# Antibody Mutations Against a CENP-V/GFA Domain Protein

The target was a CENP-V/GFA domain-containing protein from Pseudomonadota: MAITGGCLCGAVRFAIEAEAPIGVRQCWCRVCQRLGAGSGTVNAIFASEAVTVSGPLTDYVSTADSGSVMHRRFCARCGTPVFSEAEPRPHQIVVRAGTLDDPELAPPGAVIWTKSAPSWACFDPSLPLIEGQAPPAAS

The starting antibody Fv, with heavy (HC) and light (LC) chains each numbered sequentially, was: VH: QVQLVQSGAEVKKPGSSVKVSCKASGGTFTYFYIHWVRQAPGQGLEWIGRIDLNSGYTNYNQKFKGRATITADKSTSTAYMELSSLRSEDTAVYYCARGKGSSSPSLIYWGQGTLVTVSS VL: QIQLTQSPSSLSASVGDRVTITCSASSSIDVIYWYQQKPGKAPKAWIYYTNKLESGVPSRFSGSGSGTDYTLTISSLQPEDFATYYCQQGDSLPLTFGGGTKVEIK

Predicted structure:
């Protein structure tokens, strides 16, 4: 019933009381390229209240030009990126799809920030390709 | 099981400060926010702010910015809310609260409340 | 910040009545949260994510709505439902609550 996952070393574990993500996007913005070791990140959106977490998380906080504060959560032991949180949307949390025990639960529905992708990037041509930021996911 | 235990009731004079504590216990290491919400007698609920107990990062309702200070002691899993320059309209029950886990804005666990009375 | 207006501010109803409480947001939000509070007690989380019941909440309670207009409904009011109900938005900080709806049983 619950979706589960964790970091590479196993010190961070999470459970999600949901059948599926609200939405899934592969992001090629420069931040996501740095987090994803070049290939961006696949970002699965869930209700914040559905997610429970144990283990040593560290927080990297940054402020976007819009004034939006972003929290990047990663394992303090092994560095695996696990979550992203936007302060303007506290009811939602992003889970990095690579941390899911079953990654088949998070197929991307769109590719975003394609304008920032390097020329060697390869996209699924059957998906919507959005040059910049996608609209907020509906609950 | 998660519990939030607050410090006891306080009687304060106008112009002074009060500091309310909220000790979180139960469960293993998890990341979460402790929120502070107050309720004046016969009135509704008013959010003061929150602190990420893991990182110490805070957010405040602008109404209280400059008067409210939210802090935490990670080693004791305790959050604090200090309100300065007290006025009679600050008389209220002050609650700490948290969600199930993560950054959820749904406040499932509540402390017992701390009555702060501001009177001459 | 997002303001929430609850209506009515109070109501009186008989056991068995259907009761509906509304919560209107000043701008569009994705979801609403509801709390039940009895006198002298802390609020209890009641409904989350618009329509999902917290553990232990009777099935006579339901939530619905979208955009700016949300409702909490009690299909058949019981004596233990005497309380004040608050809506809350969690779409943005500061978190904000409605003014409350006091439900009295006749």

All structures and binding effects here were computed, and confirming them would take experiments.

## The loops around target L57 and H91

The first candidate was HC N54->W + LC Y49->F. The asparagine had hydrogen-bonded to the backbone of target L57, and the tyrosine had rested against target A47, H91 and S139. Predicted affinity fell sharply, so the starting design remained the baseline. The tryptophan kept the backbone bond and contacted target L57 and T58, while the phenylalanine left target H91 and S139 for E49. That shift may have cost more than the tryptophan added.

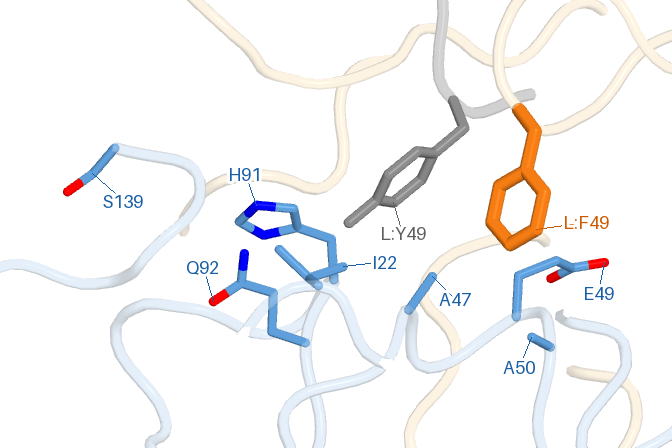
LC Y49->F is shown with the old side chain gray, the new one orange, and target residues including A47, E49 and H91 blue. Dashes in these pictures mark polar contacts in a single prediction; the text goes by what most predictions agree on, which may be fewer bonds.

In LC D30->S + LC D91->F, two aspartates that lay against target H91 were replaced, the first of which had also hydrogen-bonded to it. The pair was predicted to diminish binding greatly. No reliable model of the complex emerged, so a preference for acidic partners around this histidine was only a possibility.

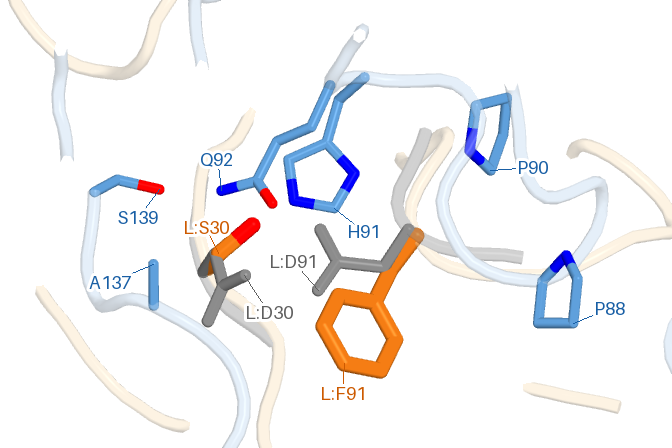
LC D30->S + LC D91->F is overlaid on the earlier pose, near target P90, H91 and S139.

## The heavy chain along target V53 and R73

HC F29->M + HC Y33->M changed a phenylalanine that grazed target V53 and S54 and a tyrosine that hydrogen-bonded to target R73. The mutations were predicted to be tolerated, but were not kept. HC M29 settled against target T52 and V53, while HC M33 lost the hydrogen bond. New bonds from HC S102 to the backbone of target V51 and V53 may have compensated.

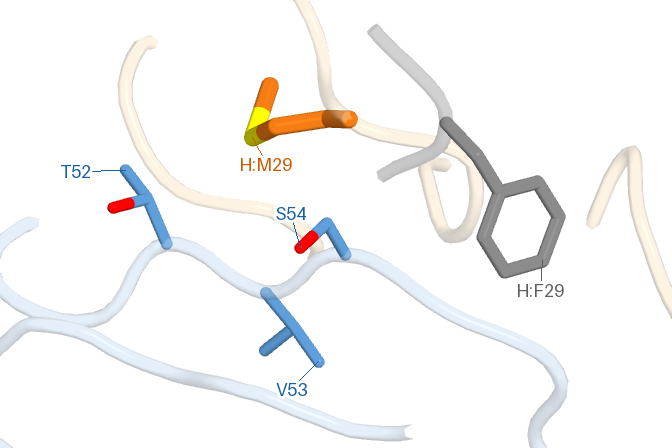
HC F29->M appears beside target T52, V53 and S54, with the old binder overlaid on the new pose.

Next came HC T30->Y + LC D91->L, at positions that had contacted target S54 and H91, respectively. Predicted affinity was lower than the baseline's. The tyrosine lay against target G55 and P56, and the leucine stayed on H91. Elsewhere, HC S104 lost its hydrogen bond to target E49 and LC D30 its close fit against target H91, losses the added bulk apparently did not repay.

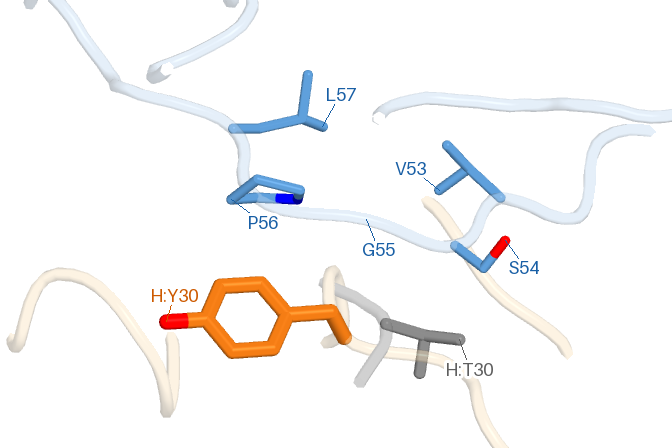
HC T30->Y is shown beside target S54, G55 and P56.

HC S103->W + LC S92->L enlarged two serines, the first only brushing target S48, E85, P90 and Q92, the second target P88 and P90. This candidate was predicted to boost binding and became the baseline. The tryptophan nestled among target V53, L57, R73, F83 and I93, the leucine met target P88, and HC Y33 and HC R50 gained a hydrogen bond and a salt bridge, respectively, to target E85. Shielding a largely hydrophobic patch from water with a broad ring was a plausible source of the gain, although neither mutation was tested alone.

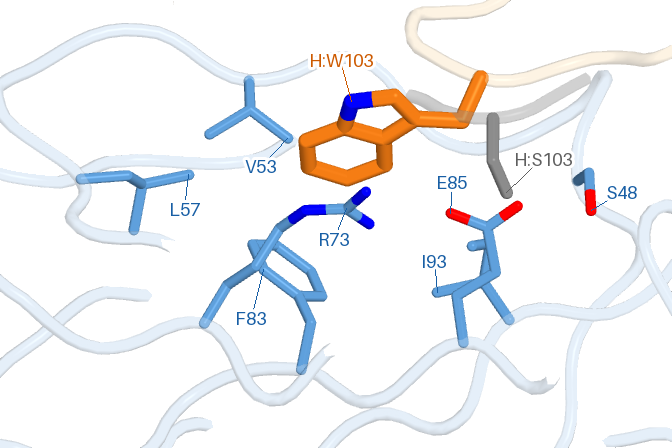
HC S103->W is shown among target V53, L57, R73, F83 and I93.

## CDR-H2 and the surface near target E87

HC S55->D + LC L93->F replaced a serine at the fringe of target D59 and a leucine resting on target E87. The combination was predicted to be damaging. The new aspartate put a negative charge close to target D59, suggesting repulsion, although the phenylalanine's move from target E87 to P90 could also have mattered.

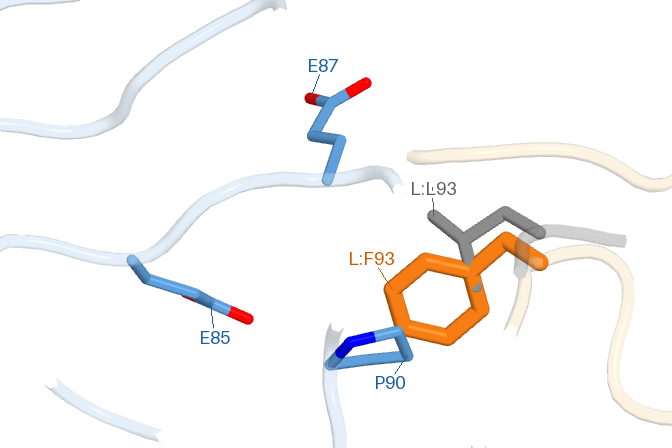
LC L93->F is shown with target E85, E87 and P90.

Before HC Y57->V + HC S104->Q, the tyrosine had covered target V61 and H71 and hydrogen-bonded to E87, while the serine had contacted target E49. Predicted affinity dropped steeply, and the antibody could not be placed with confidence. Valine has neither the reach nor the hydroxyl of tyrosine, which offered one explanation, but the longer glutamine may also have fitted poorly.

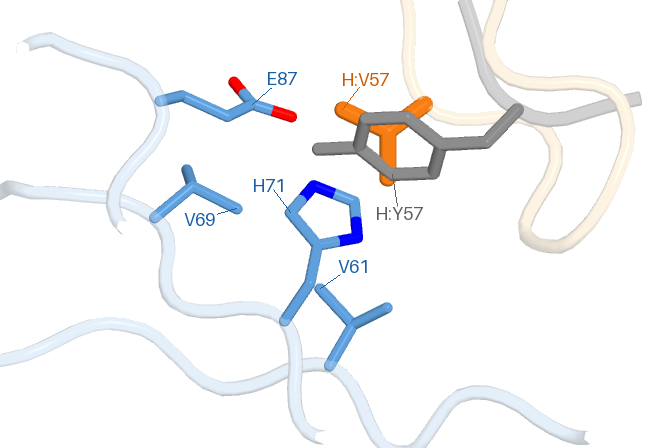
HC Y57->V is shown near target V61, H71 and E87.

## The central loops and target H91

HC F32->Y + LC G90->T altered a phenylalanine with no consistent target contact and a glycine whose backbone hydrogen-bonded to both the backbone and side chain of target H91. Predicted affinity rose, and both mutations joined the baseline. The tyrosine only skimmed target T52, the threonine kept just the bond to the histidine side chain, and LC Y49 gained contact with target E49. These small changes did not clearly explain the improvement.

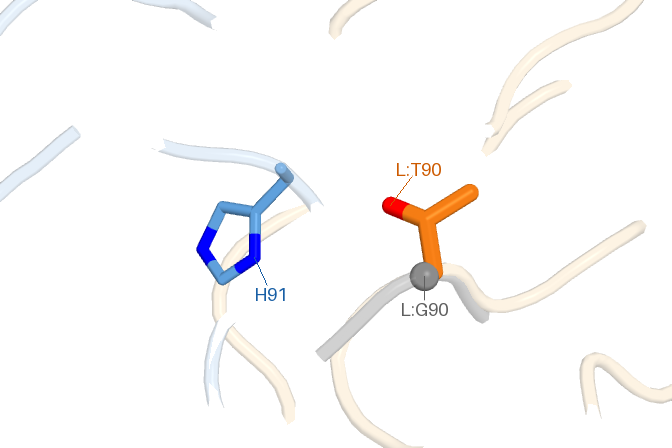
LC G90->T is shown next to target H91.

HC W103->S + LC T90->G restored two starting residues, removing the ring from the patch around target F83 and the threonine bonded to target H91. The reversal was predicted to be highly damaging. The serine made only glancing contacts, and HC Y33 lost its bond to target E85, although the glycine regained its backbone pairing with target H91. Uncovering the hydrophobic patch was probably a major cost.

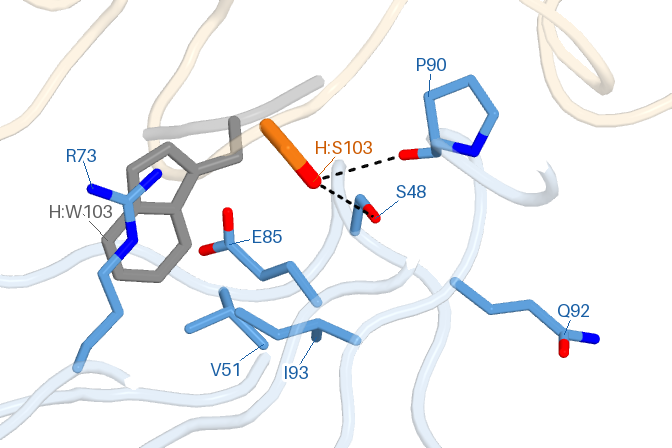
HC W103->S is shown with target S48, R73, E85 and I93.

In HC Y57->G + HC S102->L, the outgoing tyrosine had engaged target V61, H71 and E87, and the serine had hydrogen-bonded to the backbone of target V51 and V53. Predicted affinity was far lower. The leucine retained the bond to target V51 and reached V53 and F83, but the glycine made no lasting contact, and the salt bridge from HC R50 to target E85 disappeared. Together with the valine candidate, this suggested that HC Y57 was hard to replace with a small residue.

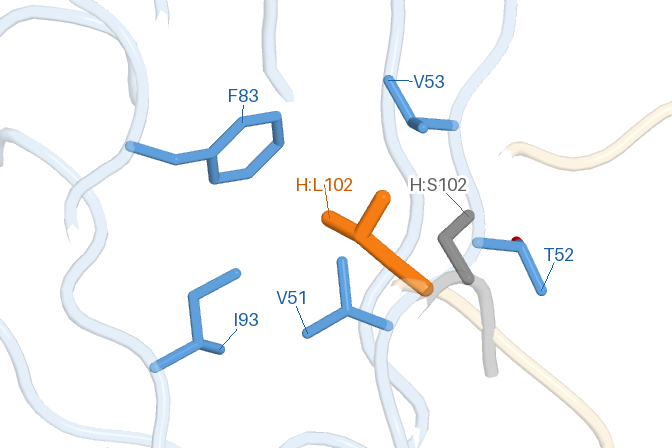
HC S102->L is shown beside target V51, V53 and F83.

HC Y32->T + LC D30->R exchanged a tyrosine lightly touching target T52 and an aspartate hydrogen-bonded to target H91. This was predicted to diminish binding severely. The threonine lost touch with the target. The arginine still lay against target H91 but bonded instead to the backbone of target A137, and LC T90 also lost its bond to the histidine. As with serine at LC position 30, the missing carboxylate may have contributed.

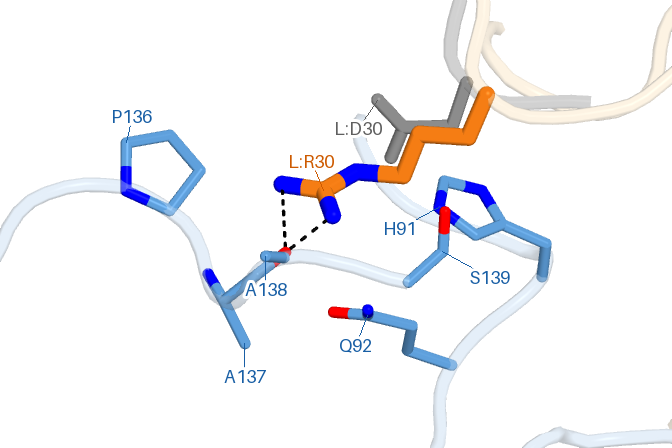
LC D30->R is shown near target H91, A137 and S139.

## CDR-H3 between target E49 and F83

HC P105->T + LC L92->S replaced a proline lying against target P90 and H91 and a leucine against target P88. Predicted to be advantageous, the pair was carried into the baseline. HC T105 kept contact with target P90 and hydrogen-bonded to target E49 through both backbone and side chain, while HC S106 added a backbone bond to the same glutamate. Unlike proline, threonine has a backbone NH and a hydroxyl to offer a carboxylate, which likely helped. LC S92 only brushed target P90, suggesting that the leucine had been dispensable.

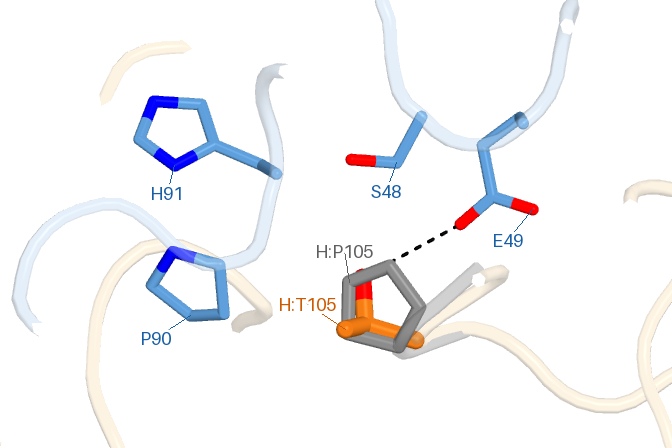
HC P105->T is shown with target E49, P90 and H91.

HC Y31->L + HC W103->T removed two rings, one running along target V53, S54 and G55, the other covering target V51, V53, L57, R73, F83 and I93. Predicted affinity fell far below the baseline's. Of those contacts, the leucine kept only target S54 and the threonine only I93, though it added a bond to the backbone of target S48. The smaller side chains apparently covered too little surface.

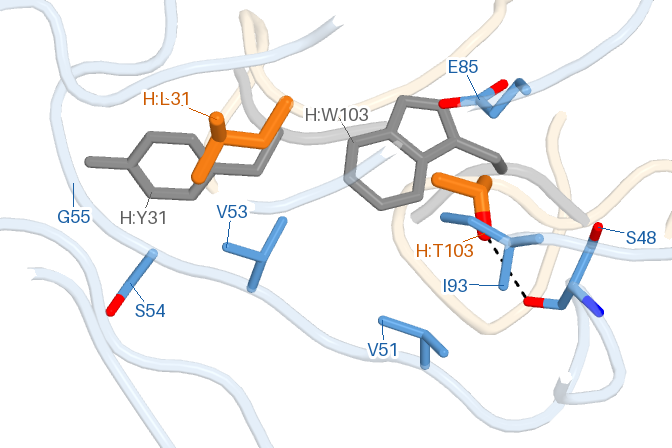
HC Y31->L + HC W103->T is shown with target S48, V53, S54, G55 and I93.

With HC N59->H + HC G101->I, the changes fell on an asparagine hydrogen-bonded to target E87 and a glycine skirting target S48, E49, V51 and T52. They were predicted to be strongly damaging. The histidine preserved the bond, and the isoleucine contacted target E49 through T52. However, HC Y31 lost its fit against target V53 and S54, and HC Y57 its bond to target E87, so the added bulk may have displaced neighboring loops.

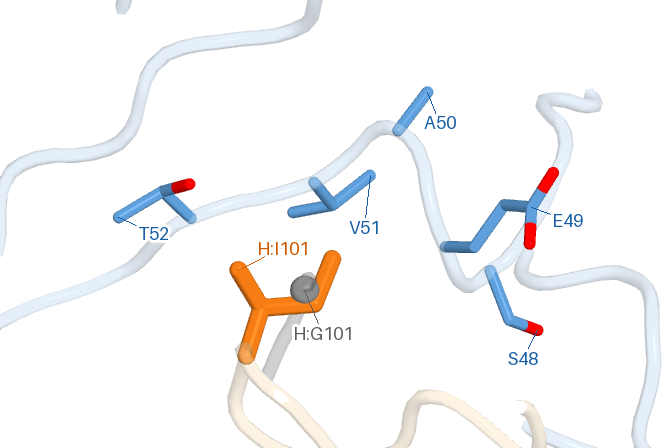
HC G101->I is shown along target S48 through T52.

HC S102->F + HC W103->S moved the aromatic side chain back one position, replacing the serine bonded to target V51 and V53 and the tryptophan on the hydrophobic patch. Predicted affinity was much lower. The phenylalanine reached target V53, R73, F83 and I93, but missed L57 and lacked the old serine's hydrogen bonds. HC Y33 and HC R50 also lost their hold on target E85. A neighboring ring thus seemed a poor substitute for the original arrangement.

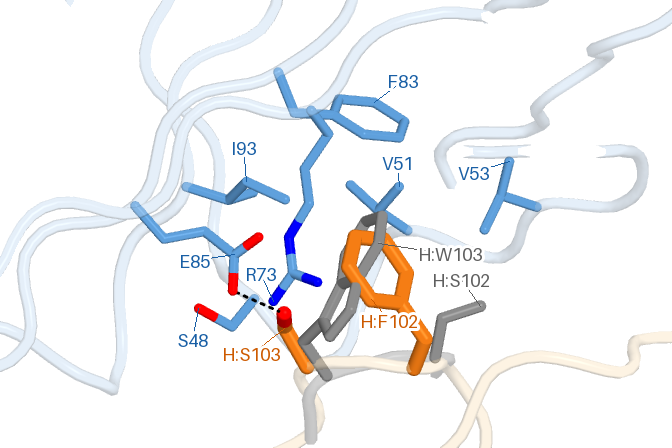
HC S102->F + HC W103->S is shown among target V53, R73, F83 and I93.

## The flanks at target E49 and E85

LC V31->Q + LC Y49->I involved a valine with no persistent target contact and a tyrosine leaning on target E49. Predicted affinity was essentially unchanged, and the baseline stood. The glutamine just grazed target H91, while the isoleucine maintained contact with target E49, which in this setting apparently needed no aromatic ring.

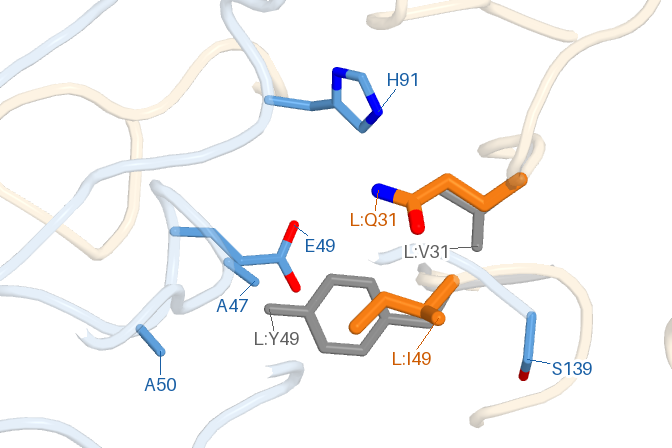
LC V31->Q + LC Y49->I is shown near target E49 and H91.

HC R50->Y + HC N59->Y replaced the arginine salt-bridged to target E85 and the asparagine hydrogen-bonded to target E87. The mutations were predicted to diminish binding. HC Y50 scarcely reached target E87, HC Y59 lay against it without a hydrogen bond, and HC D52 lost its salt bridge to target R73. Ring contacts probably could not replace charge pairing on this polar surface.

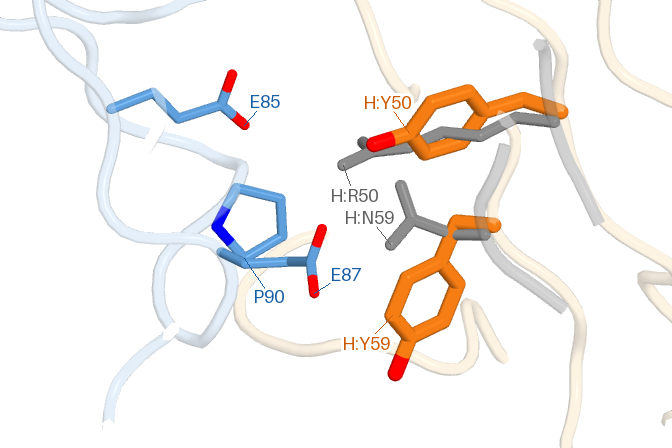
HC R50->Y + HC N59->Y is shown with target E85, E87 and P90.

## The interface as a whole

The best design carried HC F32->Y + HC S103->W + HC P105->T + LC G90->T, and its predicted affinity was far higher than that of the starting antibody. Its sequence was: VH: QVQLVQSGAEVKKPGSSVKVSCKASGGTFTYYYIHWVRQAPGQGLEWIGRIDLNSGYTNYNQKFKGRATITADKSTSTAYMELSSLRSEDTAVYYCARGKGSWSTSLIYWGQGTLVTVSS VL: QIQLTQSPSSLSASVGDRVTITCSASSSIDVIYWYQQKPGKAPKAWIYYTNKLESGVPSRFSGSGSGTDYTLTISSLQPEDFATYYCQQTDSLPLTFGGGTKVEIK

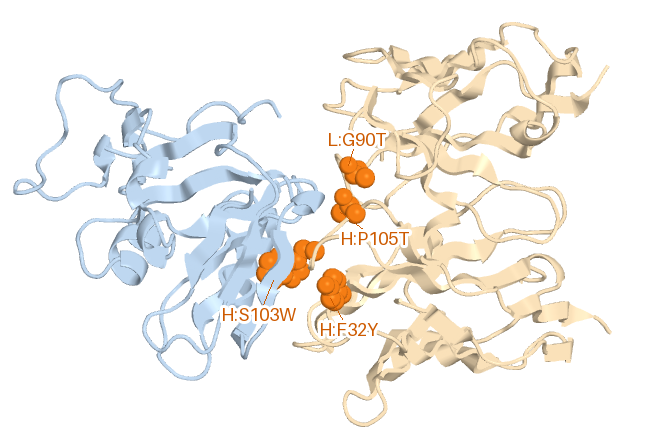
The final complex is shown with the target pale blue, the binder pale orange, and side chains that differ from the start as orange spheres.

The predictions favored a large aromatic side chain, tryptophan, at HC position 103, over target V51, V53, L57, R73, F83 and I93. Beside it they favored small hydrogen-bonding residues: HC S102 along the target backbone, and HC S104, T105 and S106 around target E49. The tyrosines HC Y31 and HC Y57 extended the covered surface to target G55 and to V61 and H71. Polar partners completed the interface, with HC R50 and Y33 at target E85, HC D52 at target R73, HC N59 at target E87, and LC D30 and D91 at target H91.

Because mutations came in pairs, these individual roles remained inferences. With that caveat, the predictions argued against shrinking HC W103 or Y57, adding bulk at HC G101, placing another acid beside target D59, or giving up the charged partners of target E85 and H91 for extra hydrophobic contact.